Mutating a minibinder against divergent protein kinase domain 2A

The target was divergent protein kinase domain 2A, isoform X2, from Amniota, possibly a single domain of the full protein. Its site was a largely hydrophobic surface of helices, strands and loops, with some polar residues among them.

Target sequence: MKGISVFCDQSFPSDEGWPFAKYLGACGRMVAVNYVGEELWSYFNAPWEKRVDLAWQLMEIAEQLTNNDFEFALYLLDVSFDNFAVGPRDGKVIIVDAENVLVADKRLIRQNKPENWDVWYESKFDDCDKEACLSFSKEILCARATVDHNYYAVCQNLLSRHATWRGTSGGLLHDPPSEIAKDGRLEALLDECANPKKRYGRFQAAKELREYLAQLSNNVR

Starting binder, 89 residues: MLIVIVADGNLARIFIFDGEEQALIEMVARPPADPDPDDPEARDIHYRIRNRYGDTRDGVFRVRSPDELEGAIDEAIERALRLMRENAR

The binder laid four strands and a helix against the site. All structures and outcomes here were computed, and none has been tested experimentally. Each candidate was compared with the working design, the best one up to that point.

The first candidate, I to L at position 3 with R to P at position 50, was predicted to bind worse and was dropped. Binder residue 3 left target V33 and only grazed M30, while residue 50 nearly lost target F70. Proline lacks a backbone NH and suits strands poorly, though either mutation could have been responsible.

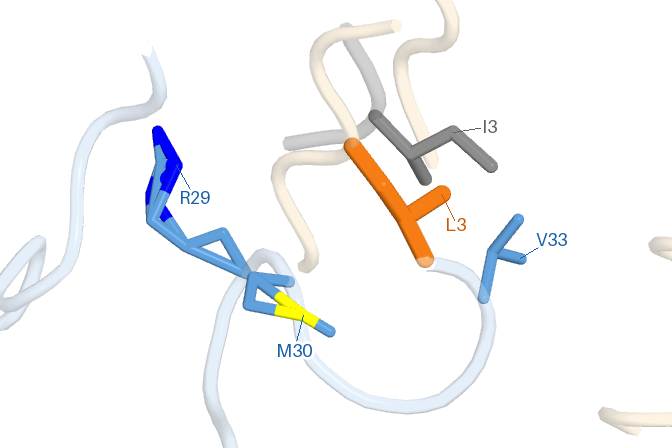
Binder I3L near target R29, M30 and V33, with the old side chain gray, the new one orange and target residues blue. Throughout, dashed lines are the polar contacts of just the one model drawn; only those that persist from model to model count as bonds in the text.

All told, V to N at position 4 with R to V at position 13 gave much weaker predicted binding. Asparagine still met target L74, but put a polar amide against a hydrocarbon. Valine at 13 kept target F7 and lost F72, which the long arginine had reached. Both changes plausibly contributed.

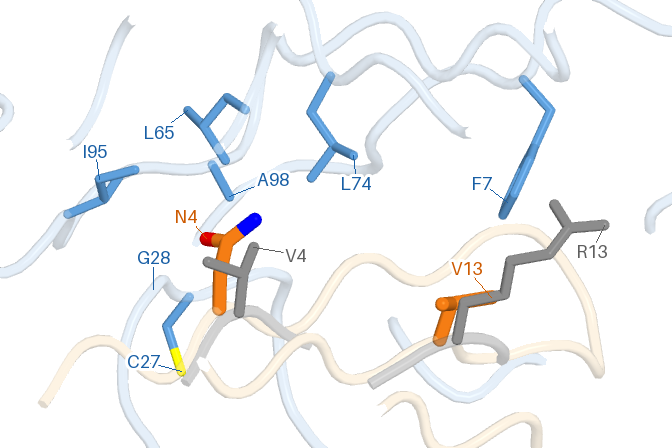
Binder V4N and R13V with target F7, C27, G28, L65, L74, I95 and A98.

Changing L to V at position 24 made the modelled binding far worse. In the binder's third strand, leucine had spanned target F70 and F72, whereas valine reached only F70. The pose shifted, and binder V6, D8 and L11 all came off target F7. Reach at this position appeared to steady the wider interface.

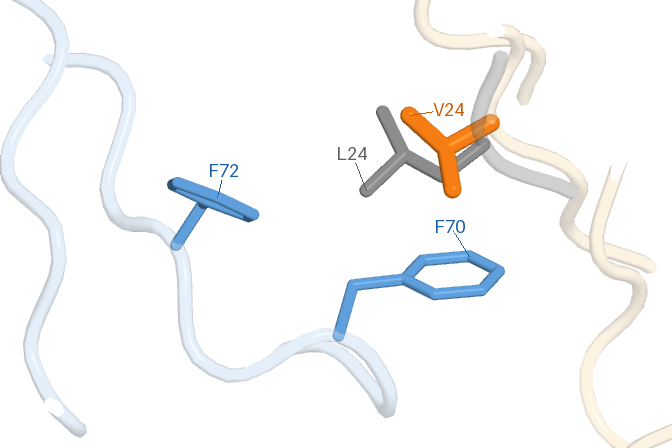
Binder L24V beside target F70 and F72.

The candidate with F to Y at position 17 and R to S at position 50 was dropped, with far poorer predicted binding. Binder F17 had rested on target Q64 and N68, and R50 on target F70. The variant could not be placed reliably, so contacts could not tell whether the added hydroxyl or the shortened side chain was at fault.

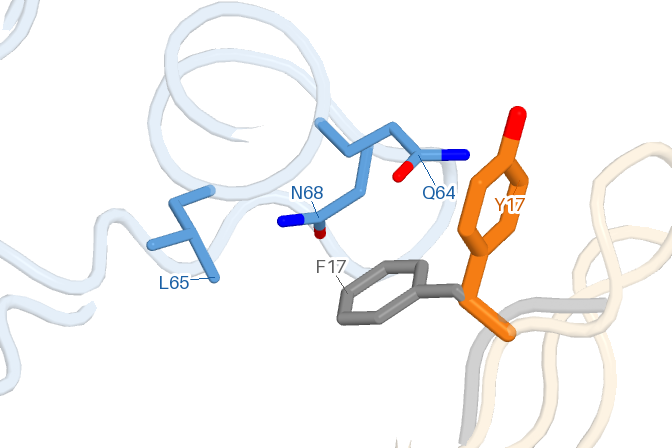
Binder F17Y, laid onto the earlier pose, with target Q64, L65 and N68.

Taken together, V to F at position 6 and R to M at position 43 weakened the computed binding. The ring in the first strand kept target F7 and V103 and added S5, G28, L74 and V101. Methionine kept target W18 but lost P19, and binder L2 and L11 lost target I61 and F7, respectively. The ring may have crowded its neighbours, although its effect was not isolated.

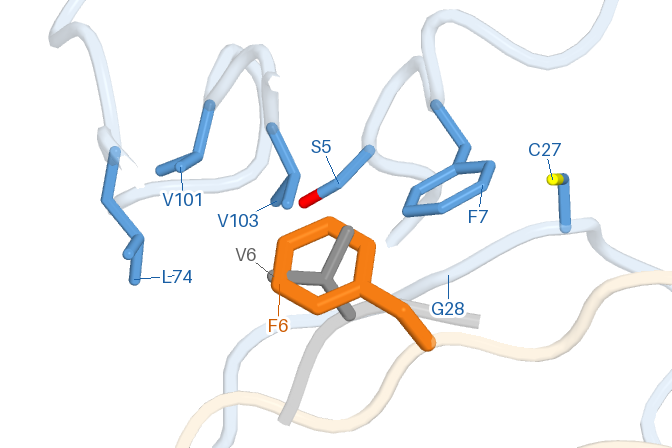
Binder V6F among target S5, F7, C27, G28, L74, V101 and V103.

Replacing A with F at position 12 made no real difference to predicted binding, so alanine stayed. This second-strand residue kept target F20 and gained L24, and binder P66 met target Y23. However, binder A29 and L69 left target P19, and L11 left F7, so gains and losses probably cancelled.

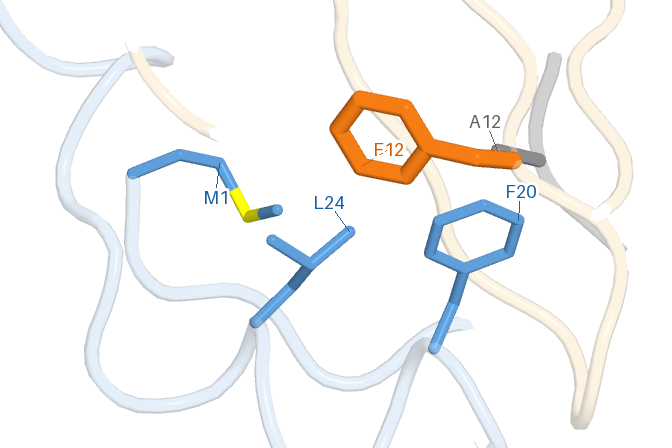
Binder A12F with target M1, F20 and L24.

The candidate with R to W at position 43 was a keeper, predicted to bind better, and became the working design. Both side chains lay against target W18 and P19 from the binder's fourth strand. With the partners unchanged, the likely explanation was fit: a flat, rigid indole suits tryptophan and proline rings and needs no charge to be desolvated.

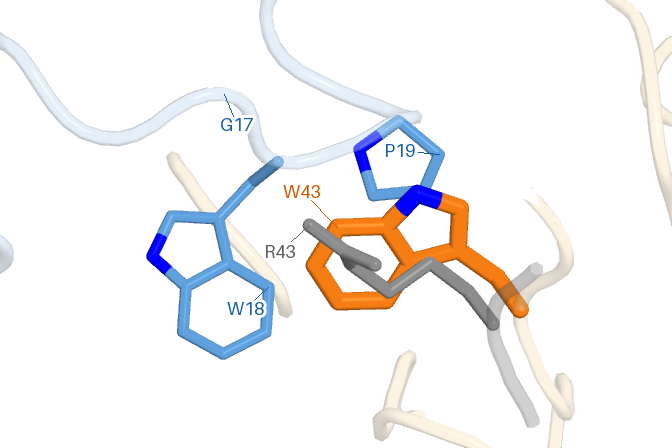
Binder R43W beside target G17, W18 and P19.

On balance, Q to R at position 22 with L to F at position 69 lowered the expected affinity. Arginine formed a salt bridge with target D69 and kept F70, but gave up N68 and glutamine's hydrogen bond to the D69 backbone. In the binder's helix, phenylalanine kept target P19 and exchanged F20 for Y23. Either exchange could have cost more than it returned.

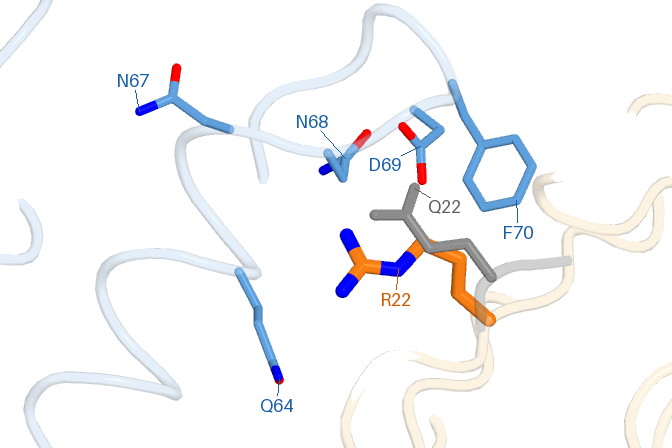
Binder Q22R with target Q64, N67, N68, D69 and F70.

Changing L to I at position 69 left the modelled binding about the same, and leucine was retained. Both isomers touched target P19 and F20, suggesting that the branch point mattered little for an aliphatic side chain of this size.

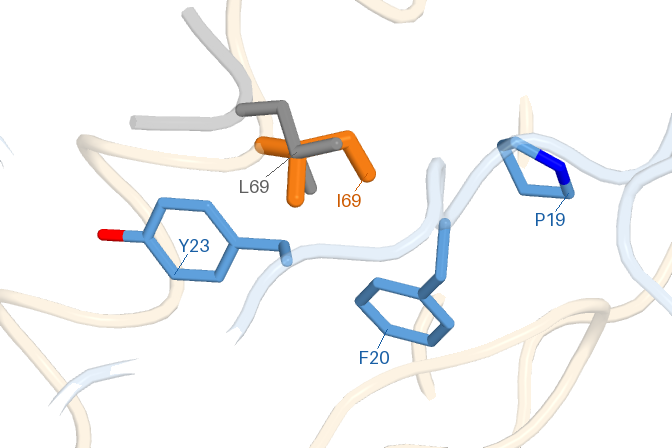
Binder L69I with target P19, F20 and Y23.

The variant with E to Q at position 26 was dropped for weaker predicted binding. Glutamate in the third strand had only brushed target F72, and glutamine found no lasting partner. Binder L11 also left target F7, but these small differences did not clearly explain the result.

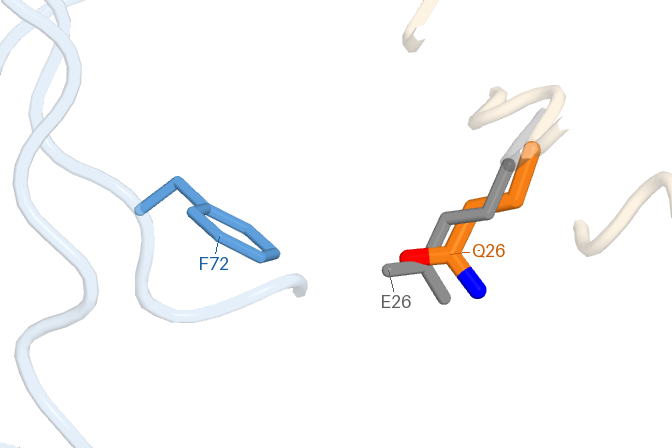
Binder E26Q near target F72.

Overall, A to R at position 12 with A to I at position 29 bound more weakly in the model. Both alanines had touched target F20, and A29 also P19, but neither replacement held a contact. The pose moved, pulling binder V6 off target F7, and L11 off F7 and F12. Since position 12 had accepted phenylalanine, its new charge or the bulk at 29 seemed the likelier problem.

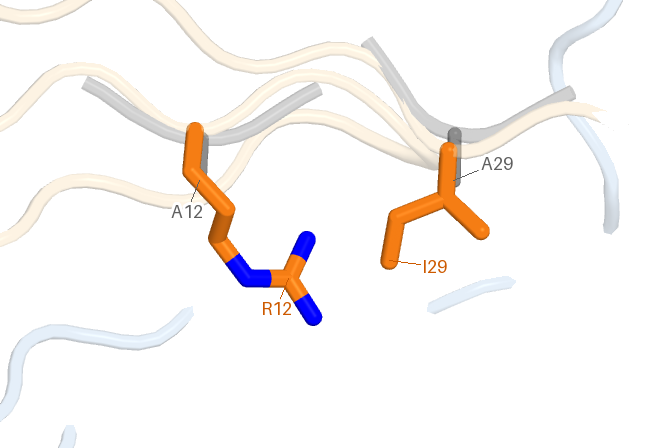
Binder A12R and A29I, with the old binder laid onto the new pose and no target residue close enough to draw.

Replacing L with A at position 11 worsened the predicted binding. Leucine had reached from the second strand to target F7 and F12, while alanine merely skimmed F20. A new salt bridge between binder E70 and target R29 apparently could not repay the lost hydrophobic contact.

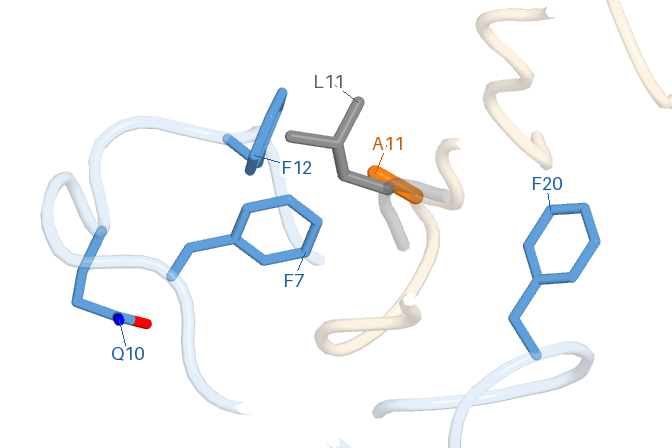
Binder L11A with target F7, Q10, F12 and F20.

The candidate pairing Q to R at position 22 with L to G at position 69 was also dropped, with poorer computed binding. Arginine again traded the backbone hydrogen bond for a salt bridge to target D69. Glycine, which tends to destabilize helices, lost target F20 and hardly met P19, although binder E70 gained a salt bridge to target K22. Arginine at 22 was never tested alone, so its share remained uncertain.

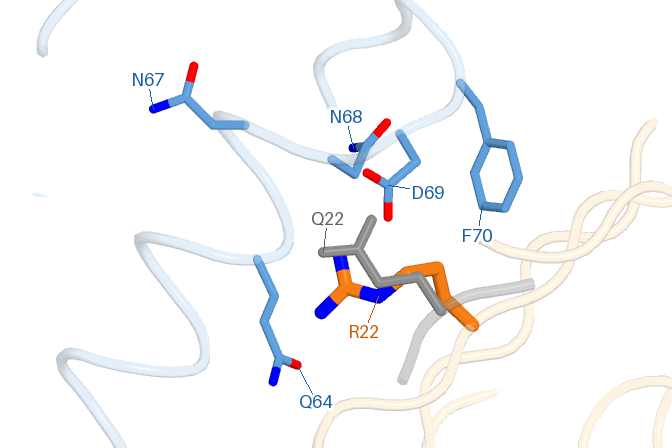
Binder Q22R in this candidate, with target Q64, N67, N68, D69 and F70.

All told, R to Y at position 52 gave much weaker predicted binding. Tyrosine in this binder loop still touched target D69, but could not reproduce arginine's salt bridge. The pose shifted and binder L11 lost target F12, suggesting that the charge pair had helped hold the binder in register.

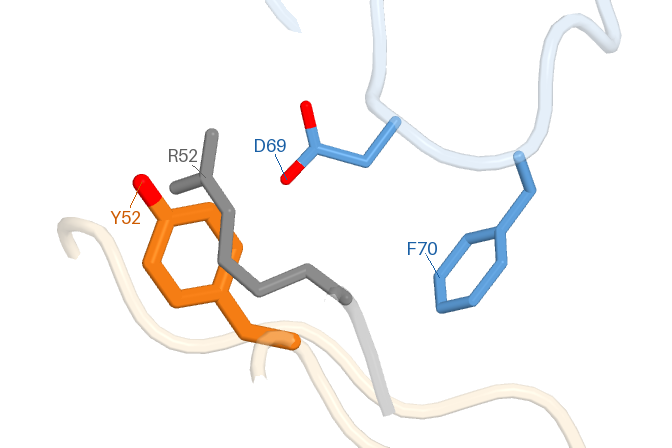
Binder R52Y beside target D69 and F70.

Changing A to Y at position 12 left the expected binding essentially unchanged, and alanine stayed. Tyrosine hydrogen-bonded to target W18 and lay against it and L24, but left F20. Binder W43 and P66 gained target G17 and F20, while M27 lost F20 and L69 lost P19. Like phenylalanine, it seemed to redistribute the packing without improving it.

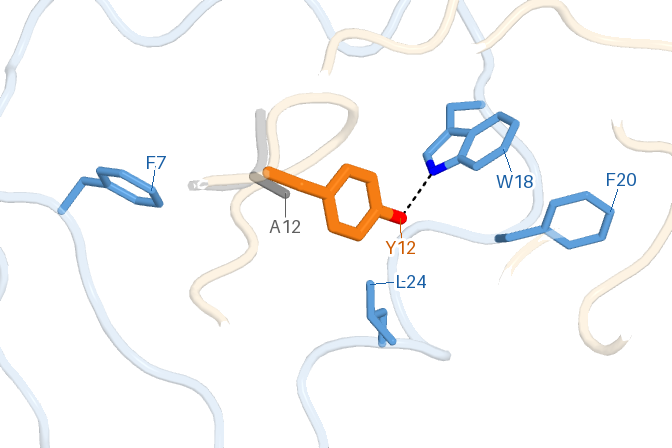
Binder A12Y with target F7, W18, F20 and L24.

The candidate with G to D at position 19 and L to F at position 24 was kept as the working design, with better predicted binding. Loop residue 19 still only grazed target Q64, and residue 24 still spanned target F70 and F72. A ring might fit those aromatics more fully, consistent with the valine result, but the unchanged partners left the credit unresolved.

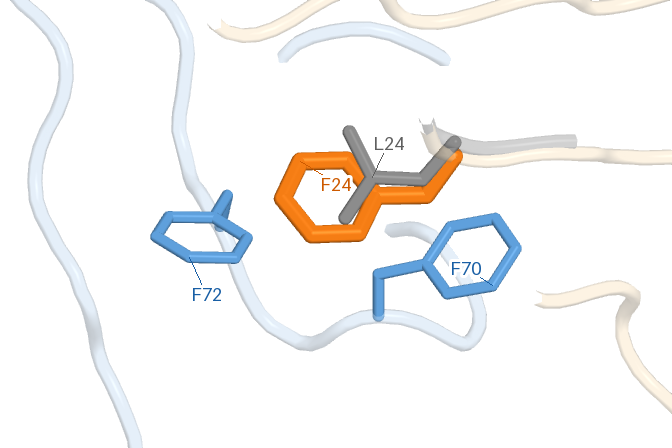
Binder L24F beside target F70 and F72.

Together, L to N at position 2 and S to G at position 65 strengthened the modelled binding, and both were carried forward. Asparagine gave up target I61, stayed against I95, and hydrogen-bonded to the backbone of V93 and I95, as an amide can along an exposed strand edge. Loop residue 65, previously without a steady partner, now brushed target Y23. Binder I3 regained target V33 and D19 made a backbone hydrogen bond to Q64, while L11 lost F12. The new hydrogen bonds were a plausible cause, though the mutations were not separated.

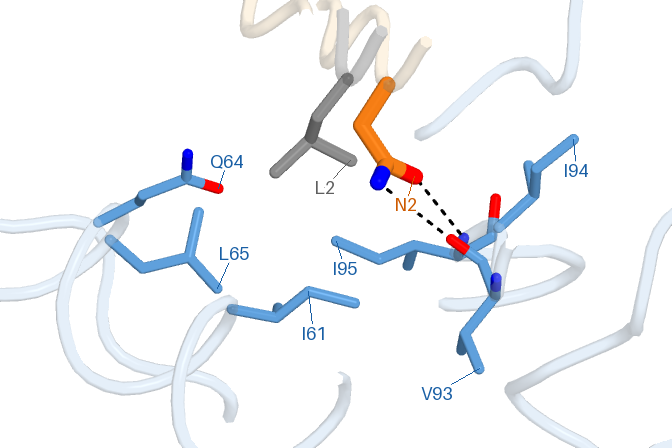
Binder L2N with target I61, Q64, L65, V93, I94 and I95.

That candidate was the best overall, carrying L2N, G19D, L24F, R43W and S65G. It was predicted to bind far better than the starting design, with a confidently modelled interface.

Final binder: MNIVIVADGNLARIFIFDDEEQAFIEMVARPPADPDPDDPEAWDIHYRIRNRYGDTRDGVFRVRGPDELEGAIDEAIERALRLMRENAR

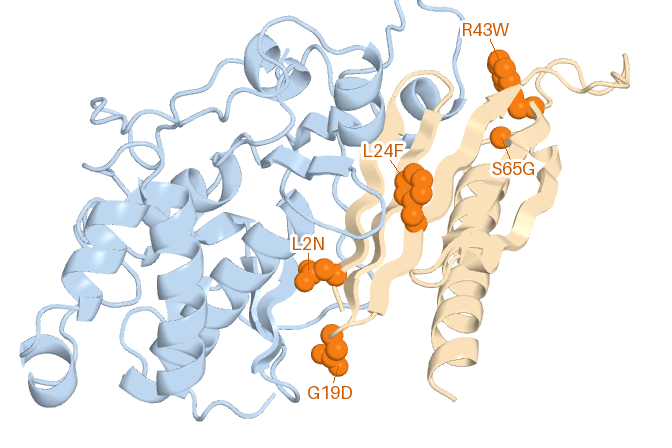
The final complex, with the target pale blue, the binder pale orange and side chains that differ from the start as orange spheres.

For this target, the predictions favored covering the aromatic patches with side chains of sufficient reach. The clearest cases were leucine or phenylalanine at binder position 24 for target F70 and F72, leucine at 11 for target F7, and tryptophan at 43 by target P19. Leucine or isoleucine served at 69, near target F20, and alanine sufficed at 12. Binder V4, V6, F15 and F17 completed the hydrophobic face, with the long R13 and R50 lying against target rings, though none was tested alone.

Polar groups were favored where they had specific partners, above all arginine at 52 for target D69. With less certainty, the same held for glutamine at 22 and asparagine at 2, both bonding to target backbone, and aspartate at 19, which paired with target K92 in the final model. The predictions argued against shortening residues 11 or 24, removing the charge at 52 or 26, and assuming that a bigger ring or an extra salt bridge would help when it displaced existing contacts.